A tryptophan in a loop near the N-terminus marks the binding site on the target, a bacterial lactate/malate dehydrogenase C-terminal domain-containing protein. Just beyond it in the chain lie an arginine and a short strand, and a largely hydrophobic helix face completes the site. All structures and effects on binding described here are computational predictions, presumably reasonable estimates but not measurements.

Target sequence: MAHKLSGWNRARIIGTGTLLDSARFRFLLSQHCGIDVHNIHAYILGEHGDSEVAAWSMTNIAGIPIDEYCPVCGRCNNWNAKRLEIEETVRNYAYHIINYKGATYYAISLVLVRIVGAILRNEMSVLIISSVLDGEYGLKDISLGVPCVISKKGIKYVLEAKLSQEELRALHNSASILKNVIKELEGSW

Starting 65-residue minibinder: GPPFRLELTYRELDDDGNEIEVTVIIRNATEAELETPPSDADDSALIFDEHGRPLVQKIYRRKLN

In the starting model, the binder's third strand pairs with the target backbone from R12 to T16. Binder residues 33 to 38 lie against the region around target W8, while the other strands cover target L112, V116 and L120. Mutations always refer to the binder, and each candidate is built on and compared with the baseline, the best design so far.

With I47Q+D49E, the modelled interface deteriorates sharply, and no reliable binding pose emerges. Binder I47 rests on target I14 and L112, whereas D49 only grazes target T16 and I108. A polar amide in that hydrophobic spot is a plausible cause, although the two mutations are not separated.

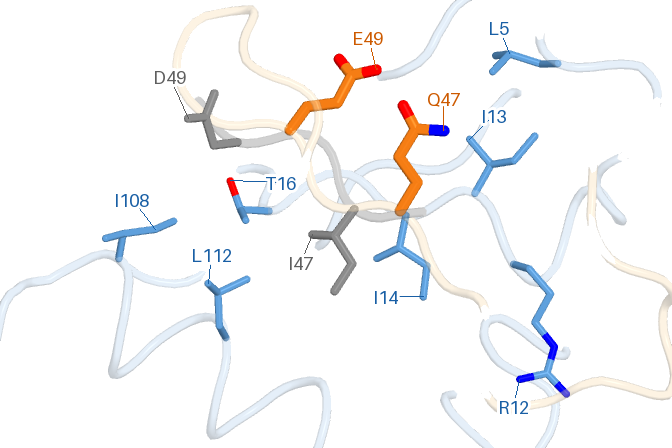
I47Q+D49E, overlaid on the baseline pose near target I14, T16, I108 and L112, with old side chains gray, new ones orange and target residues blue. These views use one predicted model apiece and draw its polar contacts as dashes; the text counts only contacts that most of the models share.

A45F+H51F improves the modelled interface and becomes the baseline. Alanine at 45 touches only target R12, but phenylalanine also reaches target I119, K153 and G154, suggesting that the ring fills space between a hydrophobic side chain and the aliphatic stems of two basic ones. Binder F51 meets target I97, where histidine has no stable contact. Either gain may help offset some lost packing on target L112 and V116.

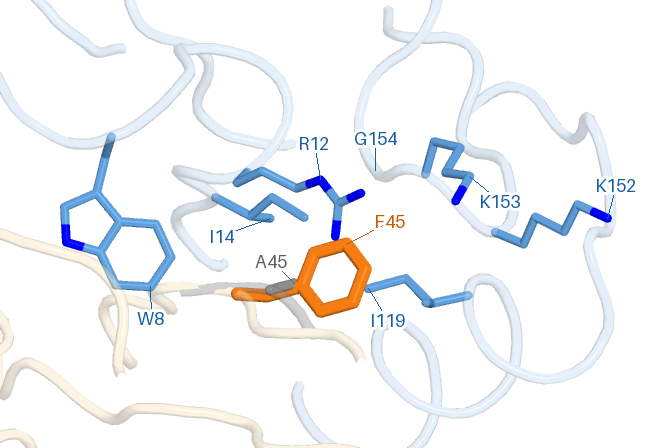
A45F beside target R12, I119, K153 and G154.

V24L+P38Y causes a large deterioration of the modelled interface. Binder residue 24, on the second strand, trades target L120 for V116, and tyrosine at 38 gives up the proline's contact with target W8. The backbone hydrogen bond from binder E35 to target G7 also disappears, so the compact, rigid proline may help seat this segment.

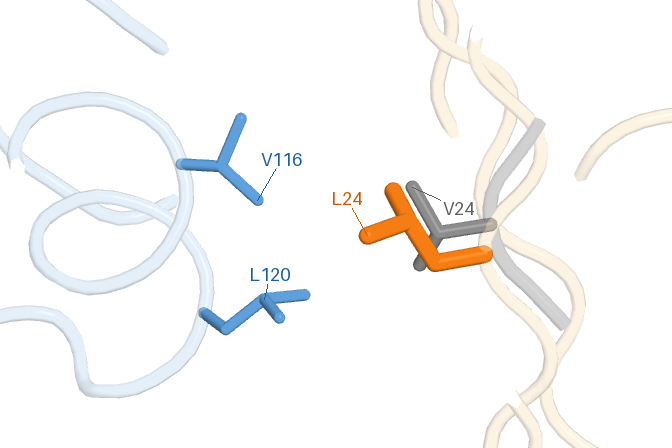
V24L near target V116 and L120.

For E35A+L46F, too, the modelled interface deteriorates markedly. Binder F46 keeps the leucine's packing on target W8 and its backbone bonds to target R12 and I14, but the pose shifts. Binder A35 no longer bonds to target G7, and E33, P37 and S44 lose contacts with the same target loop. The larger ring may push this region apart.

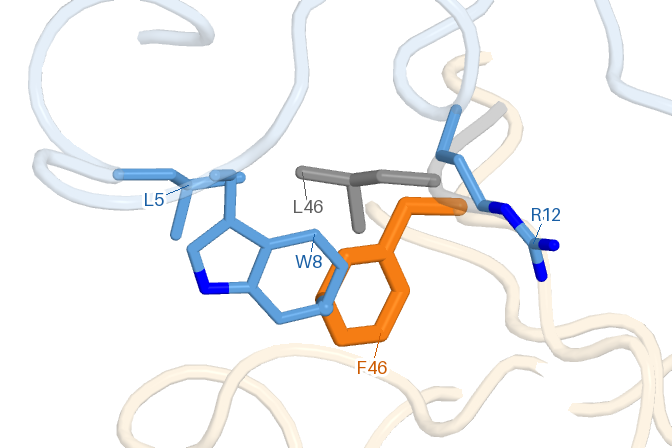
L46F among target L5, W8 and R12.

E7A+E33K makes the modelled interface deteriorate severely, leaving no dependable pose. Binder E7, on the first strand, has no lasting target contact, and E33 makes a backbone hydrogen bond to target W8. These contacts do not explain the result, though removing two negative charges and adding a positive one may be unfavorable near a site rich in basic residues.

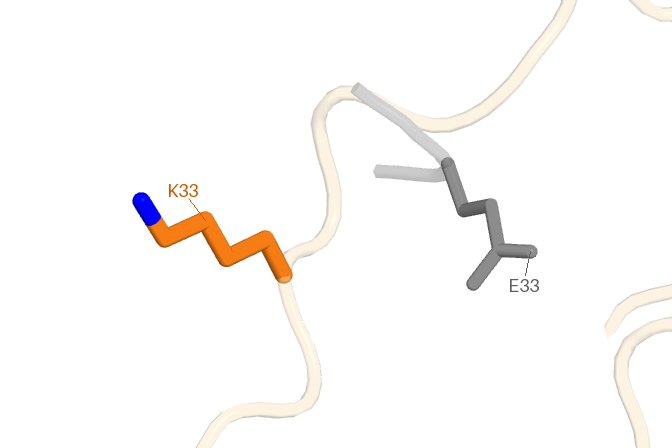
E33K, overlaid on the baseline pose, with no target residue close enough to be drawn.

Under P38V+F45L, the modelled interface deteriorates substantially. Binder V38 still touches target W8 and adds R12, while L45 keeps target R12, I119 and G154 but loses K153. The salt bridge from binder D43 to target R12 breaks, as does the bond from binder E35 to target G7. Hydrophobic character alone appears insufficient at one or both positions.

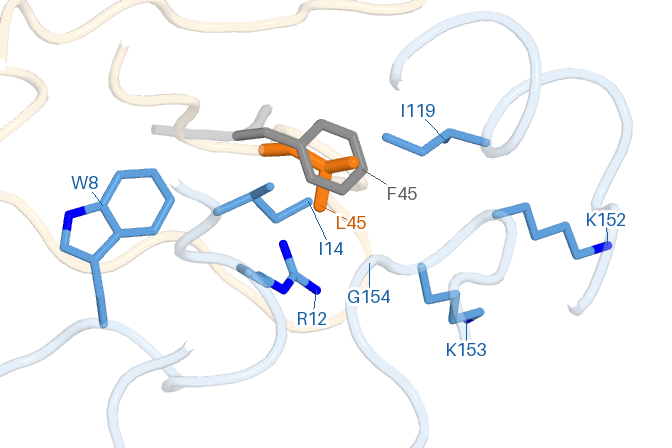
F45L beside target R12, I119, K153 and G154.

The modelled interface improves with S44V+V56I, and both mutations are carried forward. Like serine, valine at 44 packs against target W8 and makes a backbone hydrogen bond to target R12, but it is more hydrophobic and better suited to a strand. On the fourth strand, isoleucine at 56 reaches the tryptophan that valine only brushes. Together they probably give the indole a more complete nonpolar cover.

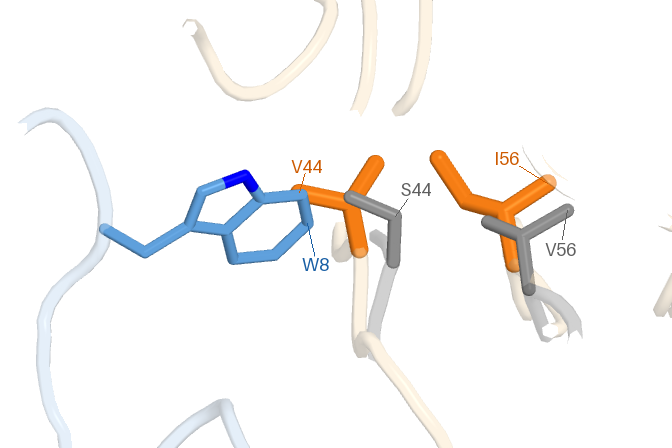
S44V+V56I around target W8.

E33A+P38Y yields a modelled interface that deteriorates relative to this new baseline. Binder A33 preserves the backbone bond to target W8, but Y38 again has no stable contact. Binder E35 releases target G7 and I47 releases target L112, despite a salt bridge gained between binder E31 and target K4. The repeated losses point to the tyrosine without isolating it.

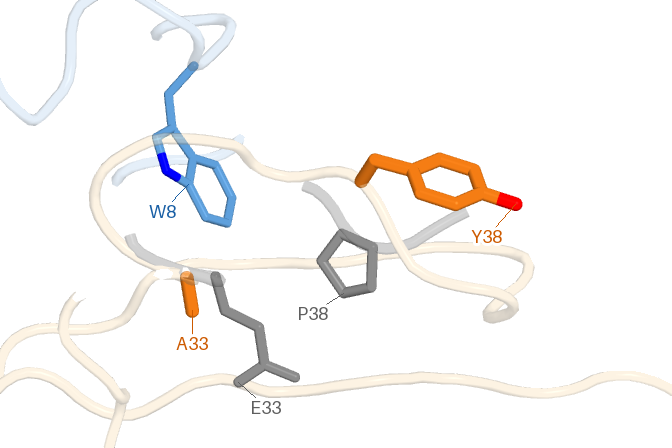
E33A+P38Y near target W8.

With N18D+V44S, the modelled interface deteriorates drastically and the pose becomes uncertain. Binder N18, on the second strand, has no persistent target contact, and serine at 44 returns a polar group to the side of target W8. Earlier designs hold a pose with that serine, so the known contacts do not account for so large an effect.

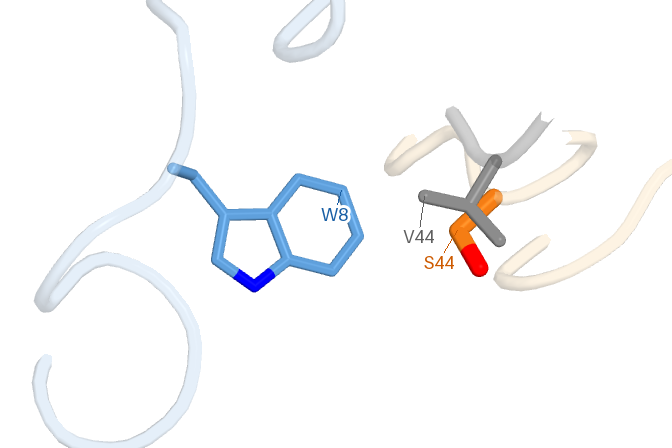
V44S next to target W8.

Y10A+L46Q likewise brings a steep deterioration of the modelled interface, with no trustworthy pose. Binder Y10 only skims target L120, whereas L46 packs against target W8 and bonds to the backbone of target R12 and I14. Glutamine probably suits this nonpolar position poorly, although removing the tyrosine could also weaken the binder's own sheet.

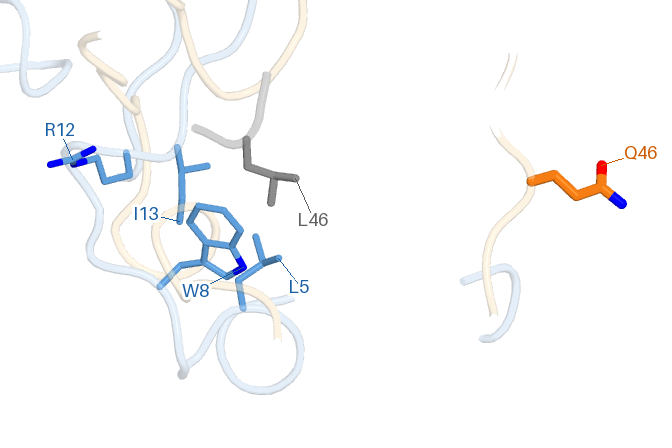
L46Q, overlaid on the baseline pose among target L5, W8, R12 and I13.

Introducing L34F+D43Q makes the modelled interface deteriorate. In the binder's helix, F34 retains the leucine's contacts with target L5 and W8 and adds K4, though neighboring E35 loses its bond to target G7. Binder Q43 exchanges the aspartate's salt bridges with target R12 and K153 for a hydrogen bond to the backbone of target K152. A neutral amide is probably a weaker partner for this positive patch.

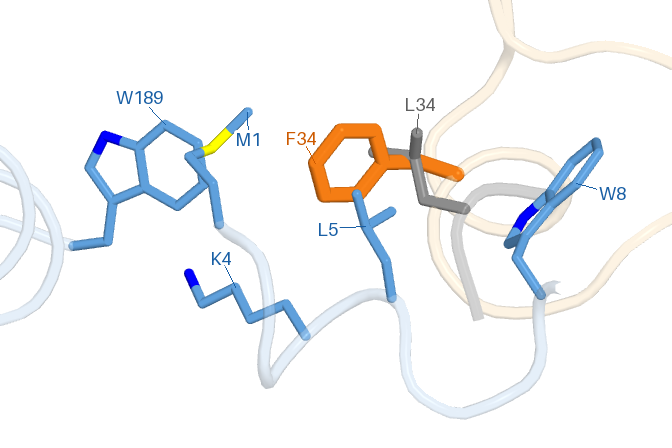
L34F near target K4, L5 and W8.

After V44K+F45Y, the modelled interface deteriorates considerably. Binder K44 maintains the valine's contacts but places a positive charge near target R12. Binder Y45 keeps most of the phenylalanine's packing, losing target K153 and hydrogen bonding to the backbone of target K152. Packing on the target helix increases, yet binder D43 loses its salt bridge to target R12, and binder E33 and E35 lose their bonds to the tryptophan loop.

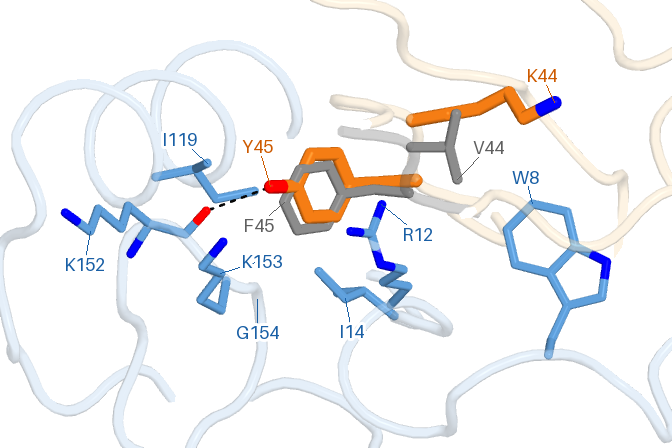
V44K+F45Y near target W8, R12, I119, K152 and K153.

D43E+F45Q also produces a large deterioration in the modelled interface. Binder E43 retains the negative charge but merely packs against target K153, without either salt bridge, which suggests that side-chain length matters. Binder Q45 touches target R12, I14 and I119 but no longer K153 or G154, and binder V44 loses its hydrogen bond to target R12.

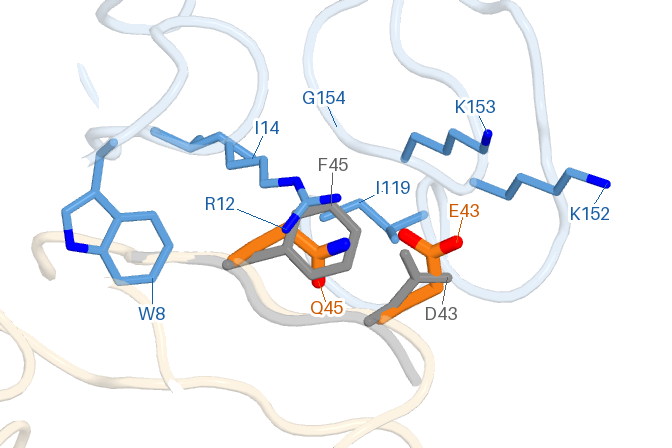
D43E+F45Q near target R12, I14, I119, K153 and G154.

The modelled interface deteriorates with P54F+I56V. Binder F54 finds target M1 and L5, where proline has no steady partner, but V56 falls out of contact with target W8. The pose shifts, gaining packing on the target helix while losing hydrogen bonds to target G7 and W8 and the salt bridge to target R12. The added hydrophobic contacts apparently do not compensate.

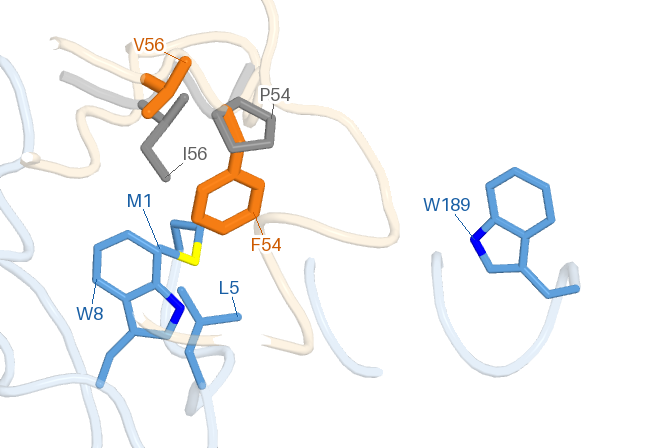
P54F+I56V near target M1, L5 and W8.

Y10F+F48Y leaves the modelled interface essentially unchanged in quality, and the baseline stands. Binder F10 packs against target L120, which tyrosine only skims. Binder Y48 preserves the strand pairing with target I14 and T16 and the packing on I13, swaps target L5 for M1, and adds a hydrogen bond to T16. Both positions seem to tolerate either ring, unless opposing effects cancel.

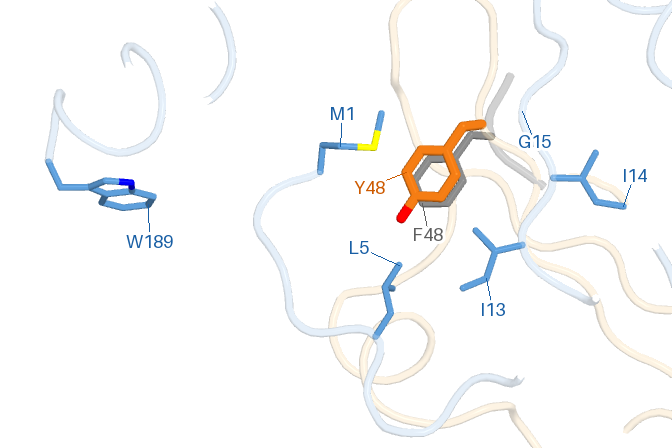
F48Y near target M1, L5, I13 and I14.

With E12L+Q57A, the modelled interface improves, and the candidate becomes the baseline. On the first strand, binder L12 packs against target L120, where glutamate has no stable contact, while A57 gives up the glutamine's contact with target V116. Binder F4 gains target I108, and binder L6 gains target S109 and L112. Removing two polar side chains may let the sheet settle against the hydrophobic helix.

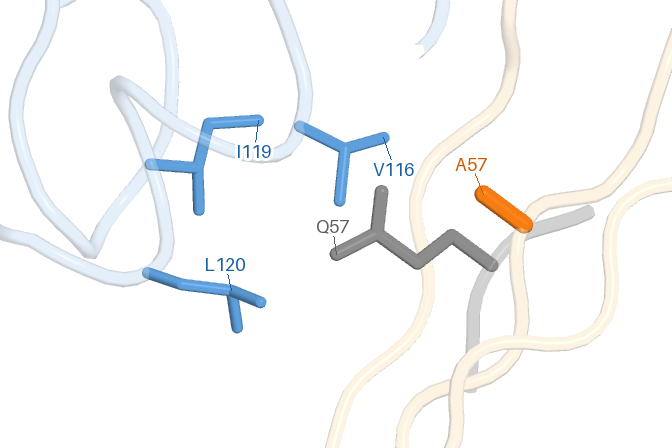
Q57A near target V116, I119 and L120.

The best design overall carries A45F+H51F+S44V+V56I+E12L+Q57A. Its modelled interface is confidently predicted and greatly improved over the start.

Final sequence: GPPFRLELTYRLLDDDGNEIEVTVIIRNATEAELETPPSDADDVFLIFDEFGRPLIAKIYRRKLN

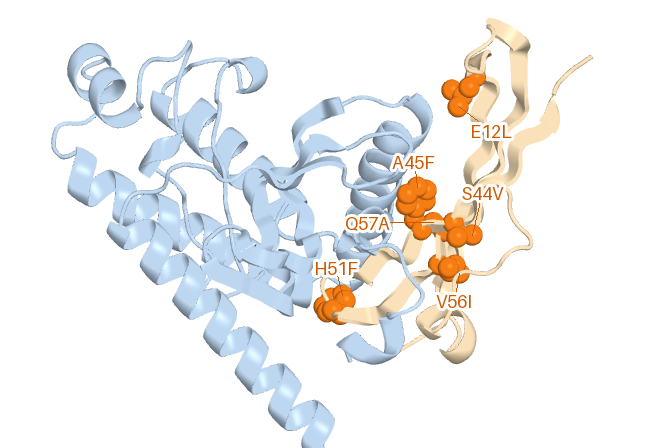
The final complex, with the target pale blue, the binder pale orange and side chains that differ from the start shown as orange spheres.

The predictions favor a binder whose strand pairs with the target backbone from R12 to T16, carried here by binder residues 44 to 48. Target W8 is best enclosed by moderately sized nonpolar side chains, namely binder P37, P38, V44, L46 and I56, with backbone bonds from residues 33 to 35 securing its loop. The favored side chains elsewhere are aspartate at 43 opposite target R12, phenylalanine at 45 between target R12, I119, K153 and G154, isoleucine at 47 against target L112, and an aromatic ring at 48 on target I13. The target helix calls for broad hydrophobic cover, including binder F4, L6, L12 and F51.

Because mutations are tested in pairs, individual preferences remain inferences. With that caveat, the predictions argue against polar residues at binder positions 45 to 47, bulky rings at 38 or 46, altered charge or length at 43, and lysine at 33 or 44. They also disfavor extra packing that comes at the cost of the bonds to target G7, W8 and R12.